# Nanobody variants against a bacterial spore coat protein

The target is a bacterial spore coat protein, possibly a single domain of it. The binding site is almost entirely helical and mixes hydrophobic side chains with polar and charged ones. The binder is a 124-residue nanobody.

Target sequence: MNEKTMVSDALAGVNGELKTFGDIIPQTENKELKQCLKQMRSQCEMTQEKLYQAAREKHYYVPAPKATREEIEHVKSILAQPRMS

Starting nanobody: QVQLVETGGGLVQPGGSLRLSCAASGFLDSYGAMGWARQVPGKGLEWVSYINIEGAPTYQSSVKGRFTISRDNAKSTVYLQMNSLKPEDTAVYYCARSRNAFLPTFSWDGYDYWGQGTQVTVSS

The two are predicted to dock like this:
């Protein structure tokens, strides 16, 4: 497995963990556990930034502009959805 | 691709000790969270212990207090010190690298790389 693939896998991993922190932290009732999870999330965010910067410096960028445009349209579709209240 | 190799298994009497090693090699070989799983003959896999990238351990209740997981990132190696061994600890022990770096992973589809296993036999 080459370096680009391994960095991409590591980025996908920490991005997935950040999503999981967002899901579980608000539902955690134990105060000590919740604080521990928040501290882990902070470290995970720092790790993600370091991996992202390393990937940029080695030109392991995210997909080409065509893929980026598709991502923008996806976000627009989410933001256009009516909110339930 | 990360390669994982377990060593340190063997035959030991009840009450004895063994130290398993899991050496990782490849790019980012010290990255990620690592776990130990075991397969008892005739049963499925069960997780044993987990250590995150910062060294925070988690243990299955049946081994807590007897087993100690640790890691040496300079050597890209994870260890499982097994004390007070019992016949029910007899299994093939596998190390695995989690897709996660920080959170525990208890579902098998969350582990990307697996070693070939090392046999631990606890018998009189």
């Amino acid at each position: 497995m080459n370096e680009k693939t391994m960095v991409s896998d590591a980025l996908a991993g920490v991005n997935g963990e950040l999503k999981t922190f967002g899901d579980i932290i608000p539902q955690t009732e134990n105060k000590e556990l919740k604080q521990c999870l928040k501290q882990m999330r902070s470290q995970c965010e720092m790790t993600q930034e370091k991996l992202y910067q390393a990937a940029r410096e080695k030109h392991y960028y995210v997909p080409a502009p065509k893929a980026t445009r598709e991502e923008i349209e996806h976000v627009k579709s989410i933001l256009a959805q009516p909110r339930m209240s | 691709q990360v390669q994982l190799v377990e060593t340190g298994g063997g035959l030991v009497q009840p009450g004895g000790s063994l130290r398993l090693s899991c050496a990782a090699s490849g790019f980012l070989d010290s990255y990620g969270a690592m776990g130990w799983a075991r397969q008892v003959p005739g049963k499925g896999l069960e997780w044993v212990s987990y250590i995150n990238i910062e060294g925070a351990p988690t243990y299955q209740s049946s081994v807590k207090g007897r087993f100690t997981i640790s890691r040496d990132n300079a050597k890209s190696t994870v260890y499982l010190q097994m004390n007070s061994l019992k016949p029910e600890d007899t299994a093939v022990y596998y190390c695995a690298r989690s897709r996660n770096a920080f959170l525990p992973t208890f579902s098998w589809d969350g582990y990307d790389y697996w070693g070939q296993g090392t046999q631990v036999t606890v018998s009189s």

All structures and outcomes here are computed, and none is measured by experiment. Numbering runs sequentially along each chain and follows no antibody scheme.

At the start, the binder's N-terminus and first binding loop, CDR1, lie against the beginning of the target chain. CDR2 meets target Gln43, and CDR3 gathers around target Glu17. Each round makes one mutation in the parent, the best design so far, and is judged against it.

## Round 1: glutamate 54 to leucine

The leucine 54 form of the binder is predicted to grip the target less tightly. In the parent, Glu54 of CDR2 rests against target Gln43, while the variant cannot be placed reliably. A purely hydrocarbon side chain may be a poor neighbour for the glutamine's polar amide. The parent stays.

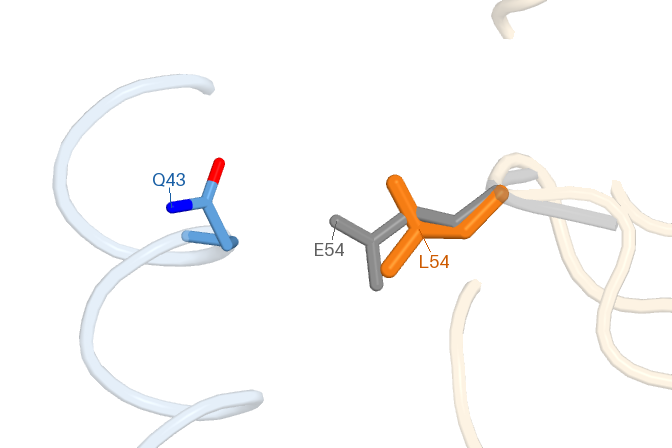
Glutamate 54 to leucine, laid onto the parent's pose, with the old side chain gray, the new one orange and target Gln43 blue. These views use one predicted model apiece and draw its polar contacts as dashes; the text follows the consensus of the predictions, so the two can differ.

## Round 2: phenylalanine 27 to asparagine

For the asparagine 27 variant, predicted affinity declines. Phe27 in CDR1 lies against target Glu3, Met6 and Val7, and with asparagine no dependable pose emerges. An amide is costly to strip of water and may suit this largely greasy patch poorly. Phe27 is retained.

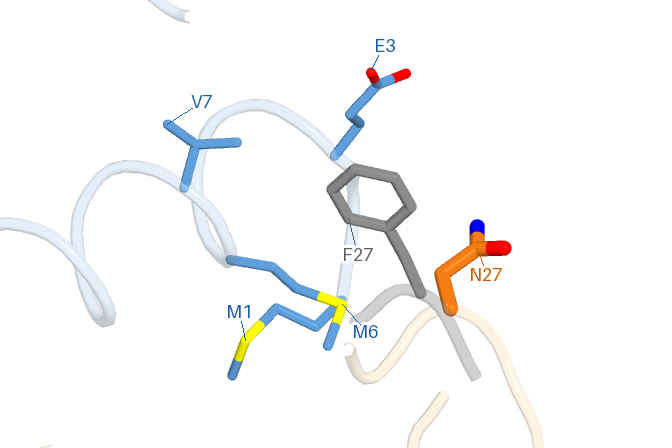
Phenylalanine 27 to asparagine, laid onto the parent's pose, with target Met1, Glu3, Met6 and Val7.

## Round 3: alanine 101 to histidine

Alanine 101 to histidine weakens predicted binding. Ala101 in CDR3 hydrogen-bonds to target Glu17 through its backbone. Histidine could make the same bond in principle, so the trouble may be the bulk of its ring, though the variant's placement is too uncertain to tell. The mutation is dropped.

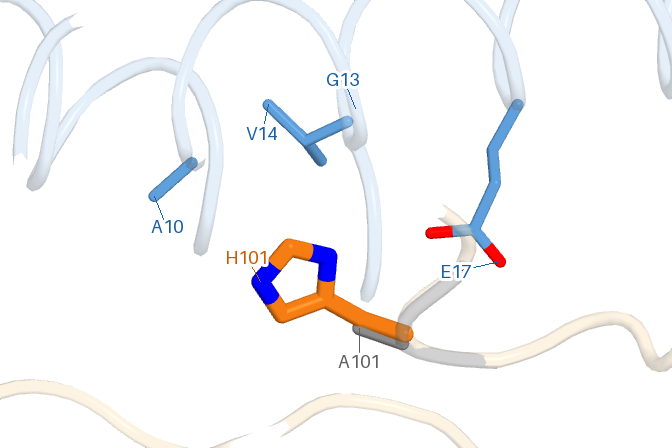
Alanine 101 to histidine, with target Ala10, Gly13, Val14 and Glu17.

## Round 4: asparagine 100 to arginine

The bottom line on asparagine 100 to arginine is poorer predicted binding. Asn100 in CDR3 sits against target Glu17, and the variant finds no clear binding position. A positive charge beside a glutamate looks attractive, but arginine may be too long for a spot that a compact amide fills. The parent is unchanged.

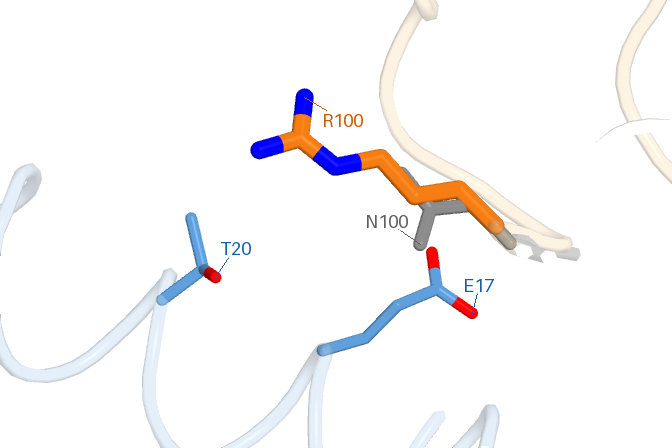
Asparagine 100 to arginine, laid onto the parent's pose, with target Glu17 and Thr20.

## Round 5: glutamate 54 to asparagine

The asparagine 54 form is predicted to grip the target about as tightly as the parent. Where Glu54 leans on target Gln43, Asn54 forms a hydrogen bond to it. Set beside the leucine result, this suggests that polarity matters more here than negative charge. With no clear gain, Glu54 stays.

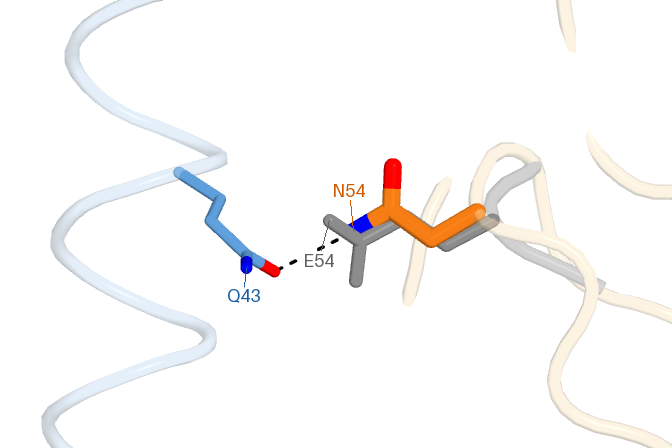
Glutamate 54 to asparagine, beside target Gln43.

## Round 6: glycine 32 to phenylalanine

For the phenylalanine 32 variant, predicted affinity improves. Gly32 in CDR1 makes no lasting contact, whereas the new ring lies against target Asp9 and Ala10. Elsewhere, binder Arg97 gains a salt bridge to target Asp9, binder Tyr31 reaches target Thr47, and binder Leu103 reaches target Ile24. Binder Phe27 gives up target Glu3 and Val7.

The ring plausibly fills a gap and settles the nanobody into a slightly different seat. This variant becomes the parent.

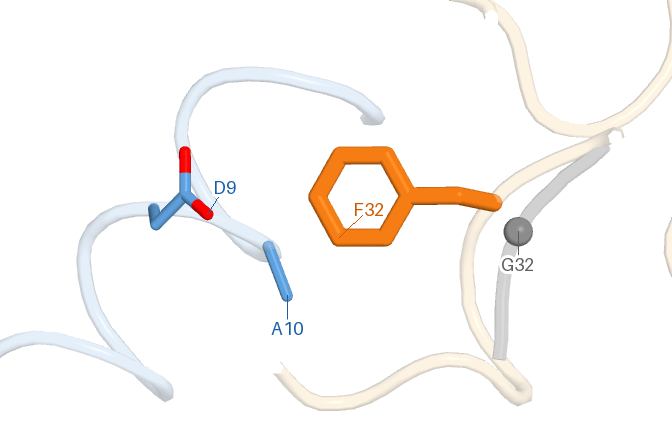
Glycine 32 to phenylalanine, with target Asp9 and Ala10.

## Round 7: leucine 28 to lysine

Leucine 28 to lysine greatly weakens predicted binding. Leu28 in CDR1 covers target Met6 and Val7, and the lysine variant has no trustworthy pose. Both target side chains are hydrophobic and offer nothing to offset a buried charge, which probably explains the loss. Leu28 is kept.

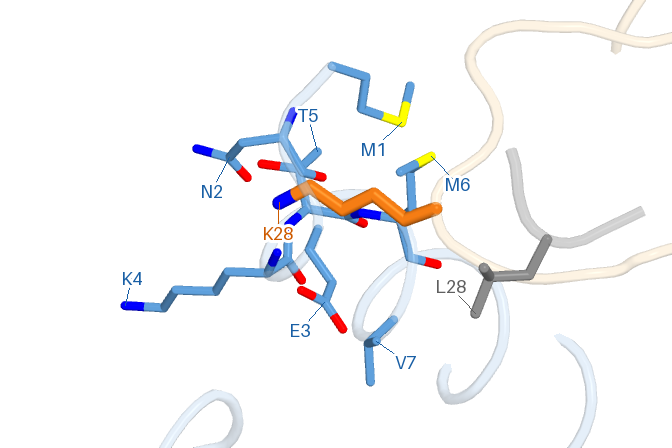
Leucine 28 to lysine, laid onto the parent's pose, with target residues Met1 through Val7.

## Round 8: isoleucine 53 to histidine

For isoleucine 53 to histidine, the bottom line is much poorer predicted binding. Ile53 in CDR2 only grazes target Thr47, yet the variant cannot be positioned with confidence. So faint a contact does not explain so large a loss, and isoleucine may instead help support the binder's own loops. The parent stays.

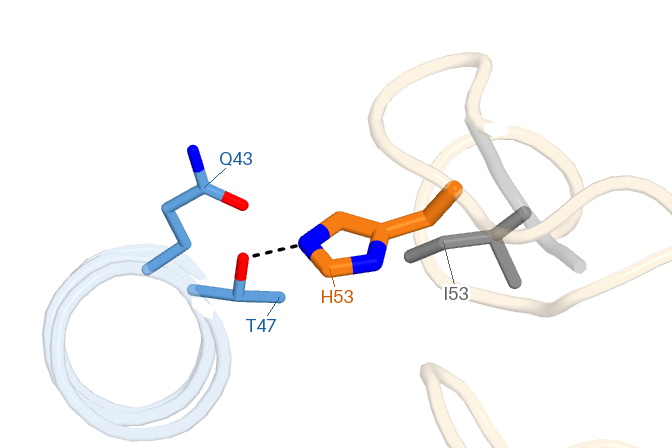
Isoleucine 53 to histidine, with target Gln43 and Thr47.

## Round 9: asparagine 100 to serine

The serine 100 form is predicted to grip the target far less tightly. The parent's Asn100 rests on target Glu17, while the serine variant settles into no reliable arrangement. With both a longer and a shorter polar residue faring worse, the position seems to depend on asparagine's particular size and shape. Asn100 remains.

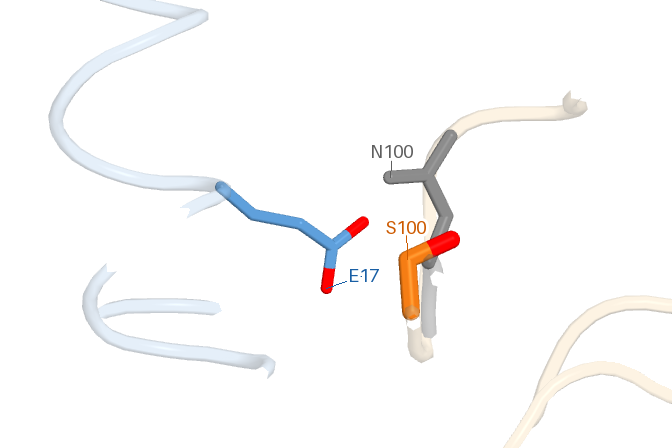
Asparagine 100 to serine, beside target Glu17.

## Round 10: phenylalanine 102 to asparagine

For the asparagine 102 variant, computed affinity declines steeply. Phe102 in CDR3 nestles among target Glu17, Gln43, Cys44 and Thr47, and its backbone hydrogen-bonds to that glutamate. The variant yields no convincing complex. A small amide probably cannot replace a broad ring that bridges separate helical stretches of the target, and the mutation is dropped.

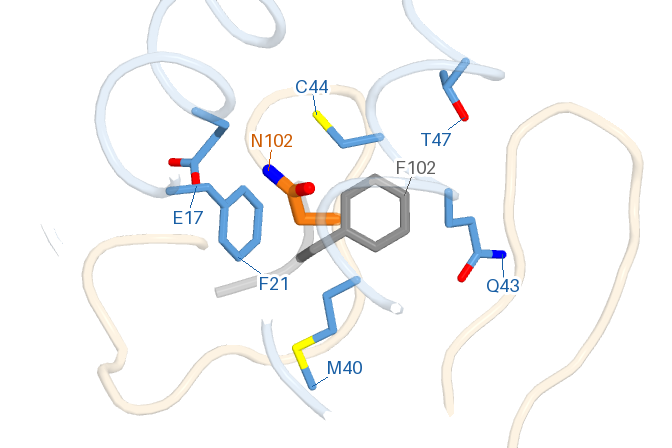
Phenylalanine 102 to asparagine, with target Glu17, Phe21, Met40, Gln43, Cys44 and Thr47.

## Round 11: arginine 97 to lysine

Arginine 97 to lysine sharply weakens predicted binding. Arg97 in CDR3 forms the salt bridge with target Asp9, and with lysine the binder's placement becomes uncertain. Since the charge is preserved, the likely difference is arginine's longer reach and its flat guanidinium group, which pairs well with a carboxylate. Arg97 is kept.

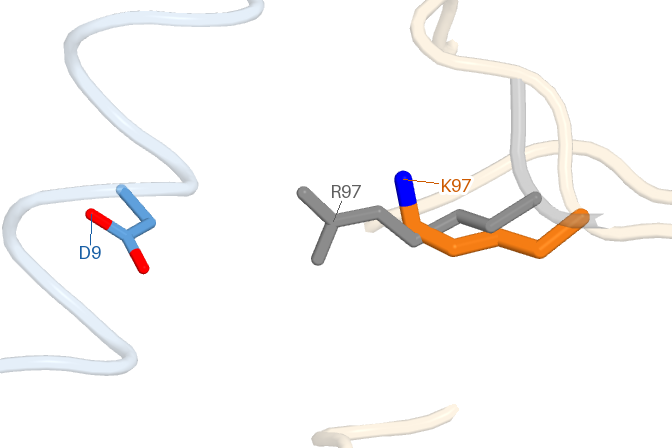
Arginine 97 to lysine, beside target Asp9.

## Round 12: phenylalanine 32 to serine

The bottom line on phenylalanine 32 to serine is far poorer predicted binding. The mutation removes the ring that covers target Asp9 and Ala10, and no well-defined pose remains. Serine, like the original glycine, is presumably too small to fill this space. The parent keeps Phe32.

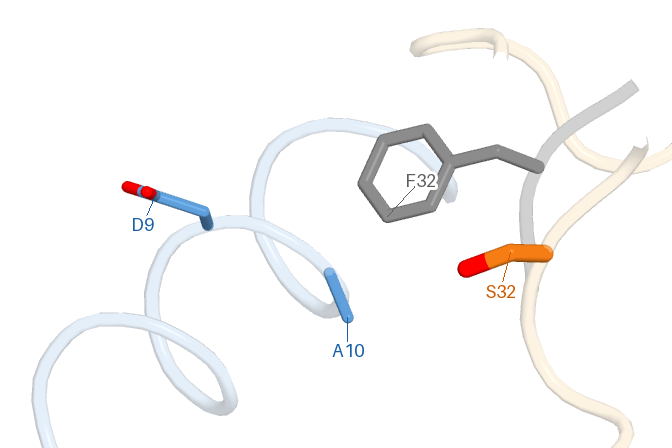
Phenylalanine 32 to serine, with target Asp9 and Ala10.

## Round 13: alanine 33 to glycine

The glycine 33 form is predicted to grip the target more tightly. Neither residue at this CDR1 position holds a contact with the target, so the contacts do not explain the gain. Removing the methyl group may let the backbone relax next to binder Phe32. Gly33 is carried forward in the new parent.

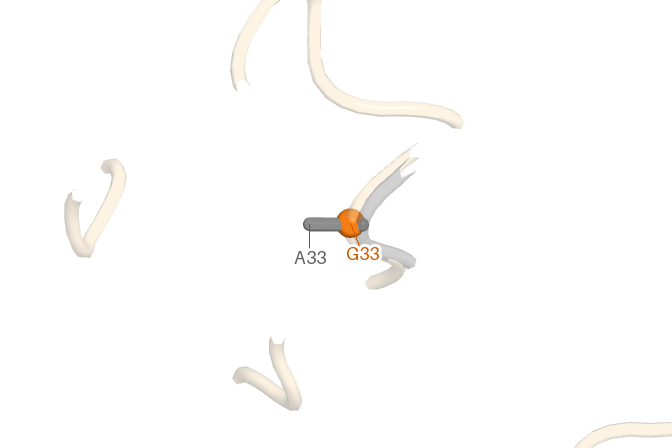
Alanine 33 to glycine, with no target residue near enough to draw.

## Round 14: asparagine 100 to serine, with Gly33

For the serine 100 variant of this parent, predicted affinity declines. Ser100 only brushes target Glu17, against which Asn100 packs, and binder Leu103 loses its packing on the same glutamate. Shortening one side chain thus appears to loosen the neighbouring part of CDR3 as well. The mutation is not kept.

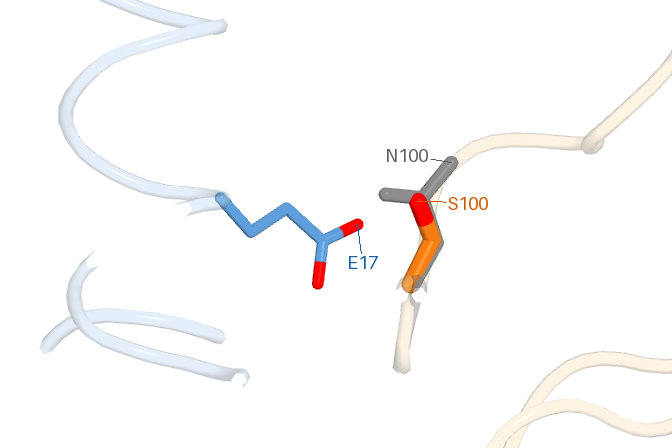
Asparagine 100 to serine, with target Glu17.

## Round 15: tryptophan 108 to valine

Tryptophan 108 to valine improves predicted binding. This CDR3 position has no persistent target contact before or after, and the only change elsewhere is that binder Tyr31 leaves target Ala10. The contacts give no clear reason for the gain, although a smaller residue might let the loop sit more comfortably. The Val108 variant becomes the parent.

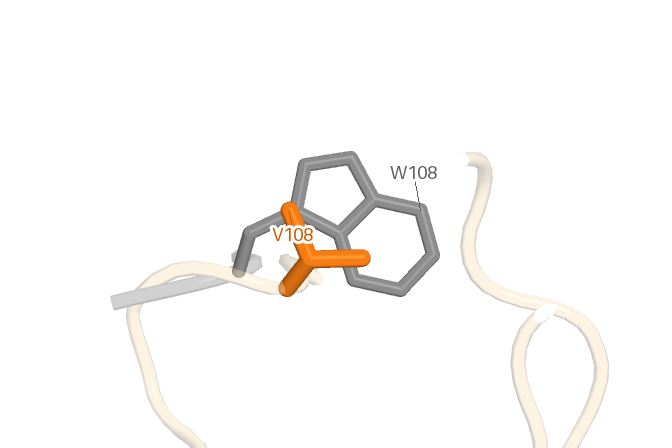
Tryptophan 108 to valine, with no target residue close enough to show.

## Round 16: phenylalanine 32 to leucine

Phenylalanine 32 to leucine comes out with much poorer predicted binding. Leu32 still touches target Ala10 but no longer covers target Asp9. The contacts that arrive with the ring in round 6 also go: binder Arg97 with target Asp9, binder Tyr31 with target Thr47, and binder Leu103 with target Ile24.

Instead, binder Val2 meets target Glu3 and Met6, and binder Phe27 returns to target Glu3. The nanobody seems to slip back toward its starting seat, which suggests that hydrophobicity without the ring's size and shape is not enough. Phe32 stays.

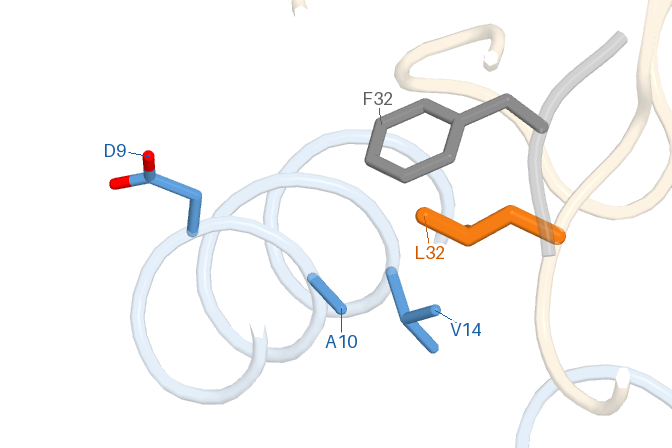
Phenylalanine 32 to leucine, with target Asp9, Ala10 and Val14.

## Round 17: phenylalanine 27 to glycine

The glycine 27 form is predicted to grip the target about as tightly as the parent. Here Phe27 only skims target Met6 and Asp9, and Gly27 keeps a faint touch on the methionine. Binder Tyr31 picks up target Ala10 and binder Glu54 picks up target Gln43, while binder Leu28 loses target Met6 and Val7 and binder Leu103 loses target Ile24.

These shifts appear to cancel. The contrast with round 2 may reflect the ring's larger role in the starting design, or a penalty specific to asparagine. The parent is unchanged.

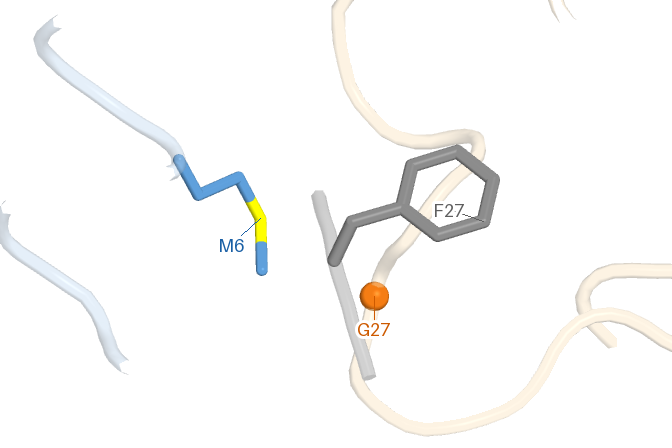
Phenylalanine 27 to glycine, with the parent laid onto the variant's pose beside target Met6.

## Round 18: alanine 101 to lysine

For the lysine 101 variant, predicted affinity declines sharply. Lys101 keeps the backbone hydrogen bond to target Glu17 and adds packing against target Gly13 and Val14. Binder Glu54 gains target Gln43, but binder Asn100 comes away from target Glu17.

As with histidine, a large side chain probably crowds a spot where the loop runs close to the helix, and lysine also brings a charge to a nonpolar surface. Added contacts need not mean a better fit. Ala101 is retained.

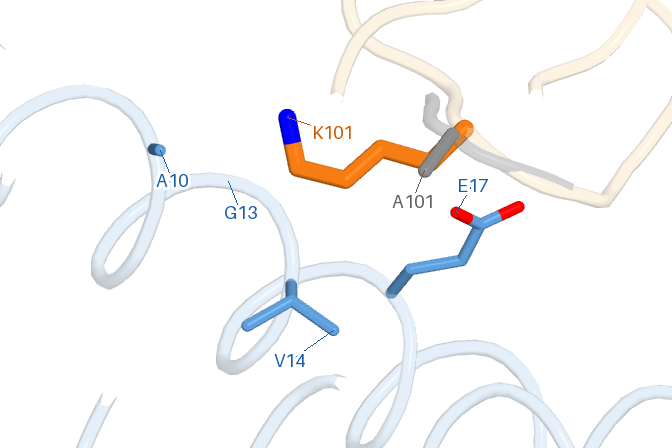
Alanine 101 to lysine, with target Ala10, Gly13, Val14 and Glu17.

## Round 19: asparagine 100 to serine, with Gly33 and Val108

Asparagine 100 to serine greatly weakens predicted binding in this parent. Serine again makes only glancing contact with target Glu17, and binder Leu103 again loses its packing there. A contact gained between binder Glu54 and target Gln43 does not compensate. Serine fares worse in every parent tried, which points to a local need for asparagine, and Asn100 stays.

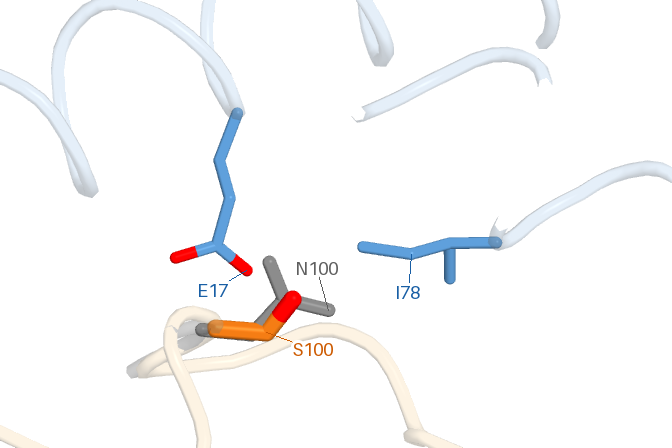
Asparagine 100 to serine, with the parent laid onto the variant's pose and target Glu17 and Ile78 drawn.

## Glycine 32 to phenylalanine, alanine 33 to glycine and tryptophan 108 to valine together

The highest-ranked design of the series carries these three mutations. Its predicted binding is far better than that of the starting nanobody, and its interface is modelled with moderate confidence.

Final nanobody: QVQLVETGGGLVQPGGSLRLSCAASGFLDSYFGMGWARQVPGKGLEWVSYINIEGAPTYQSSVKGRFTISRDNAKSTVYLQMNSLKPEDTAVYYCARSRNAFLPTFSVDGYDYWGQGTQVTVSS

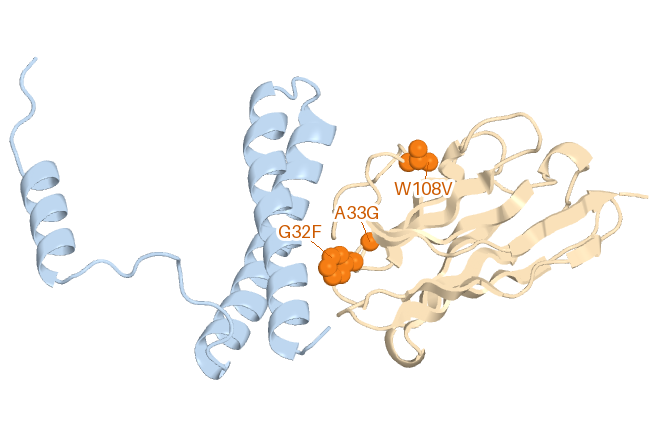
The whole final complex, with the target pale blue, the binder pale orange and the side chains that differ from the start as orange spheres.

## What this target wants from a binder

The predictions favor a CDR3 that fits closely around target Glu17, hydrogen-bonding to it through the backbone of Ala101, Phe102 and Leu103. Among the residues tried, asparagine suits binder position 100 and the small alanine suits 101. Large hydrophobic side chains extend this patch. Binder Phe102 lies against target Met40, Gln43, Cys44 and Thr47, while binder Leu103, which is never varied, covers target Thr20, Phe21, Ile24 and Met40.

Around target Asp9 and Ala10, the predictions favor an aromatic ring at binder position 32 and arginine at 97 for the salt bridge. Binder Leu28 supplies a hydrophobic partner for target Met6 and Val7, and binder Tyr31, also unvaried, rests on target Thr47 and Leu51. Glycine at binder position 33, isoleucine at 53 and valine at 108 are preferred despite little or no direct contact. There is some latitude at 54, which accepts asparagine in the starting design, and at 27, which accepts glycine in the final one.

The predictions argue against bulky residues at binder position 101, serine or arginine at 100, and replacing the rings at 32 and 102 with smaller side chains. They also disfavor lysine at 28 or 97, histidine at 53 and, at least in the starting design, asparagine at 27 or leucine at 54. At the core of this modelled interface, a side chain appears to need a matching shape as well as a suitable charge or hydrophobicity.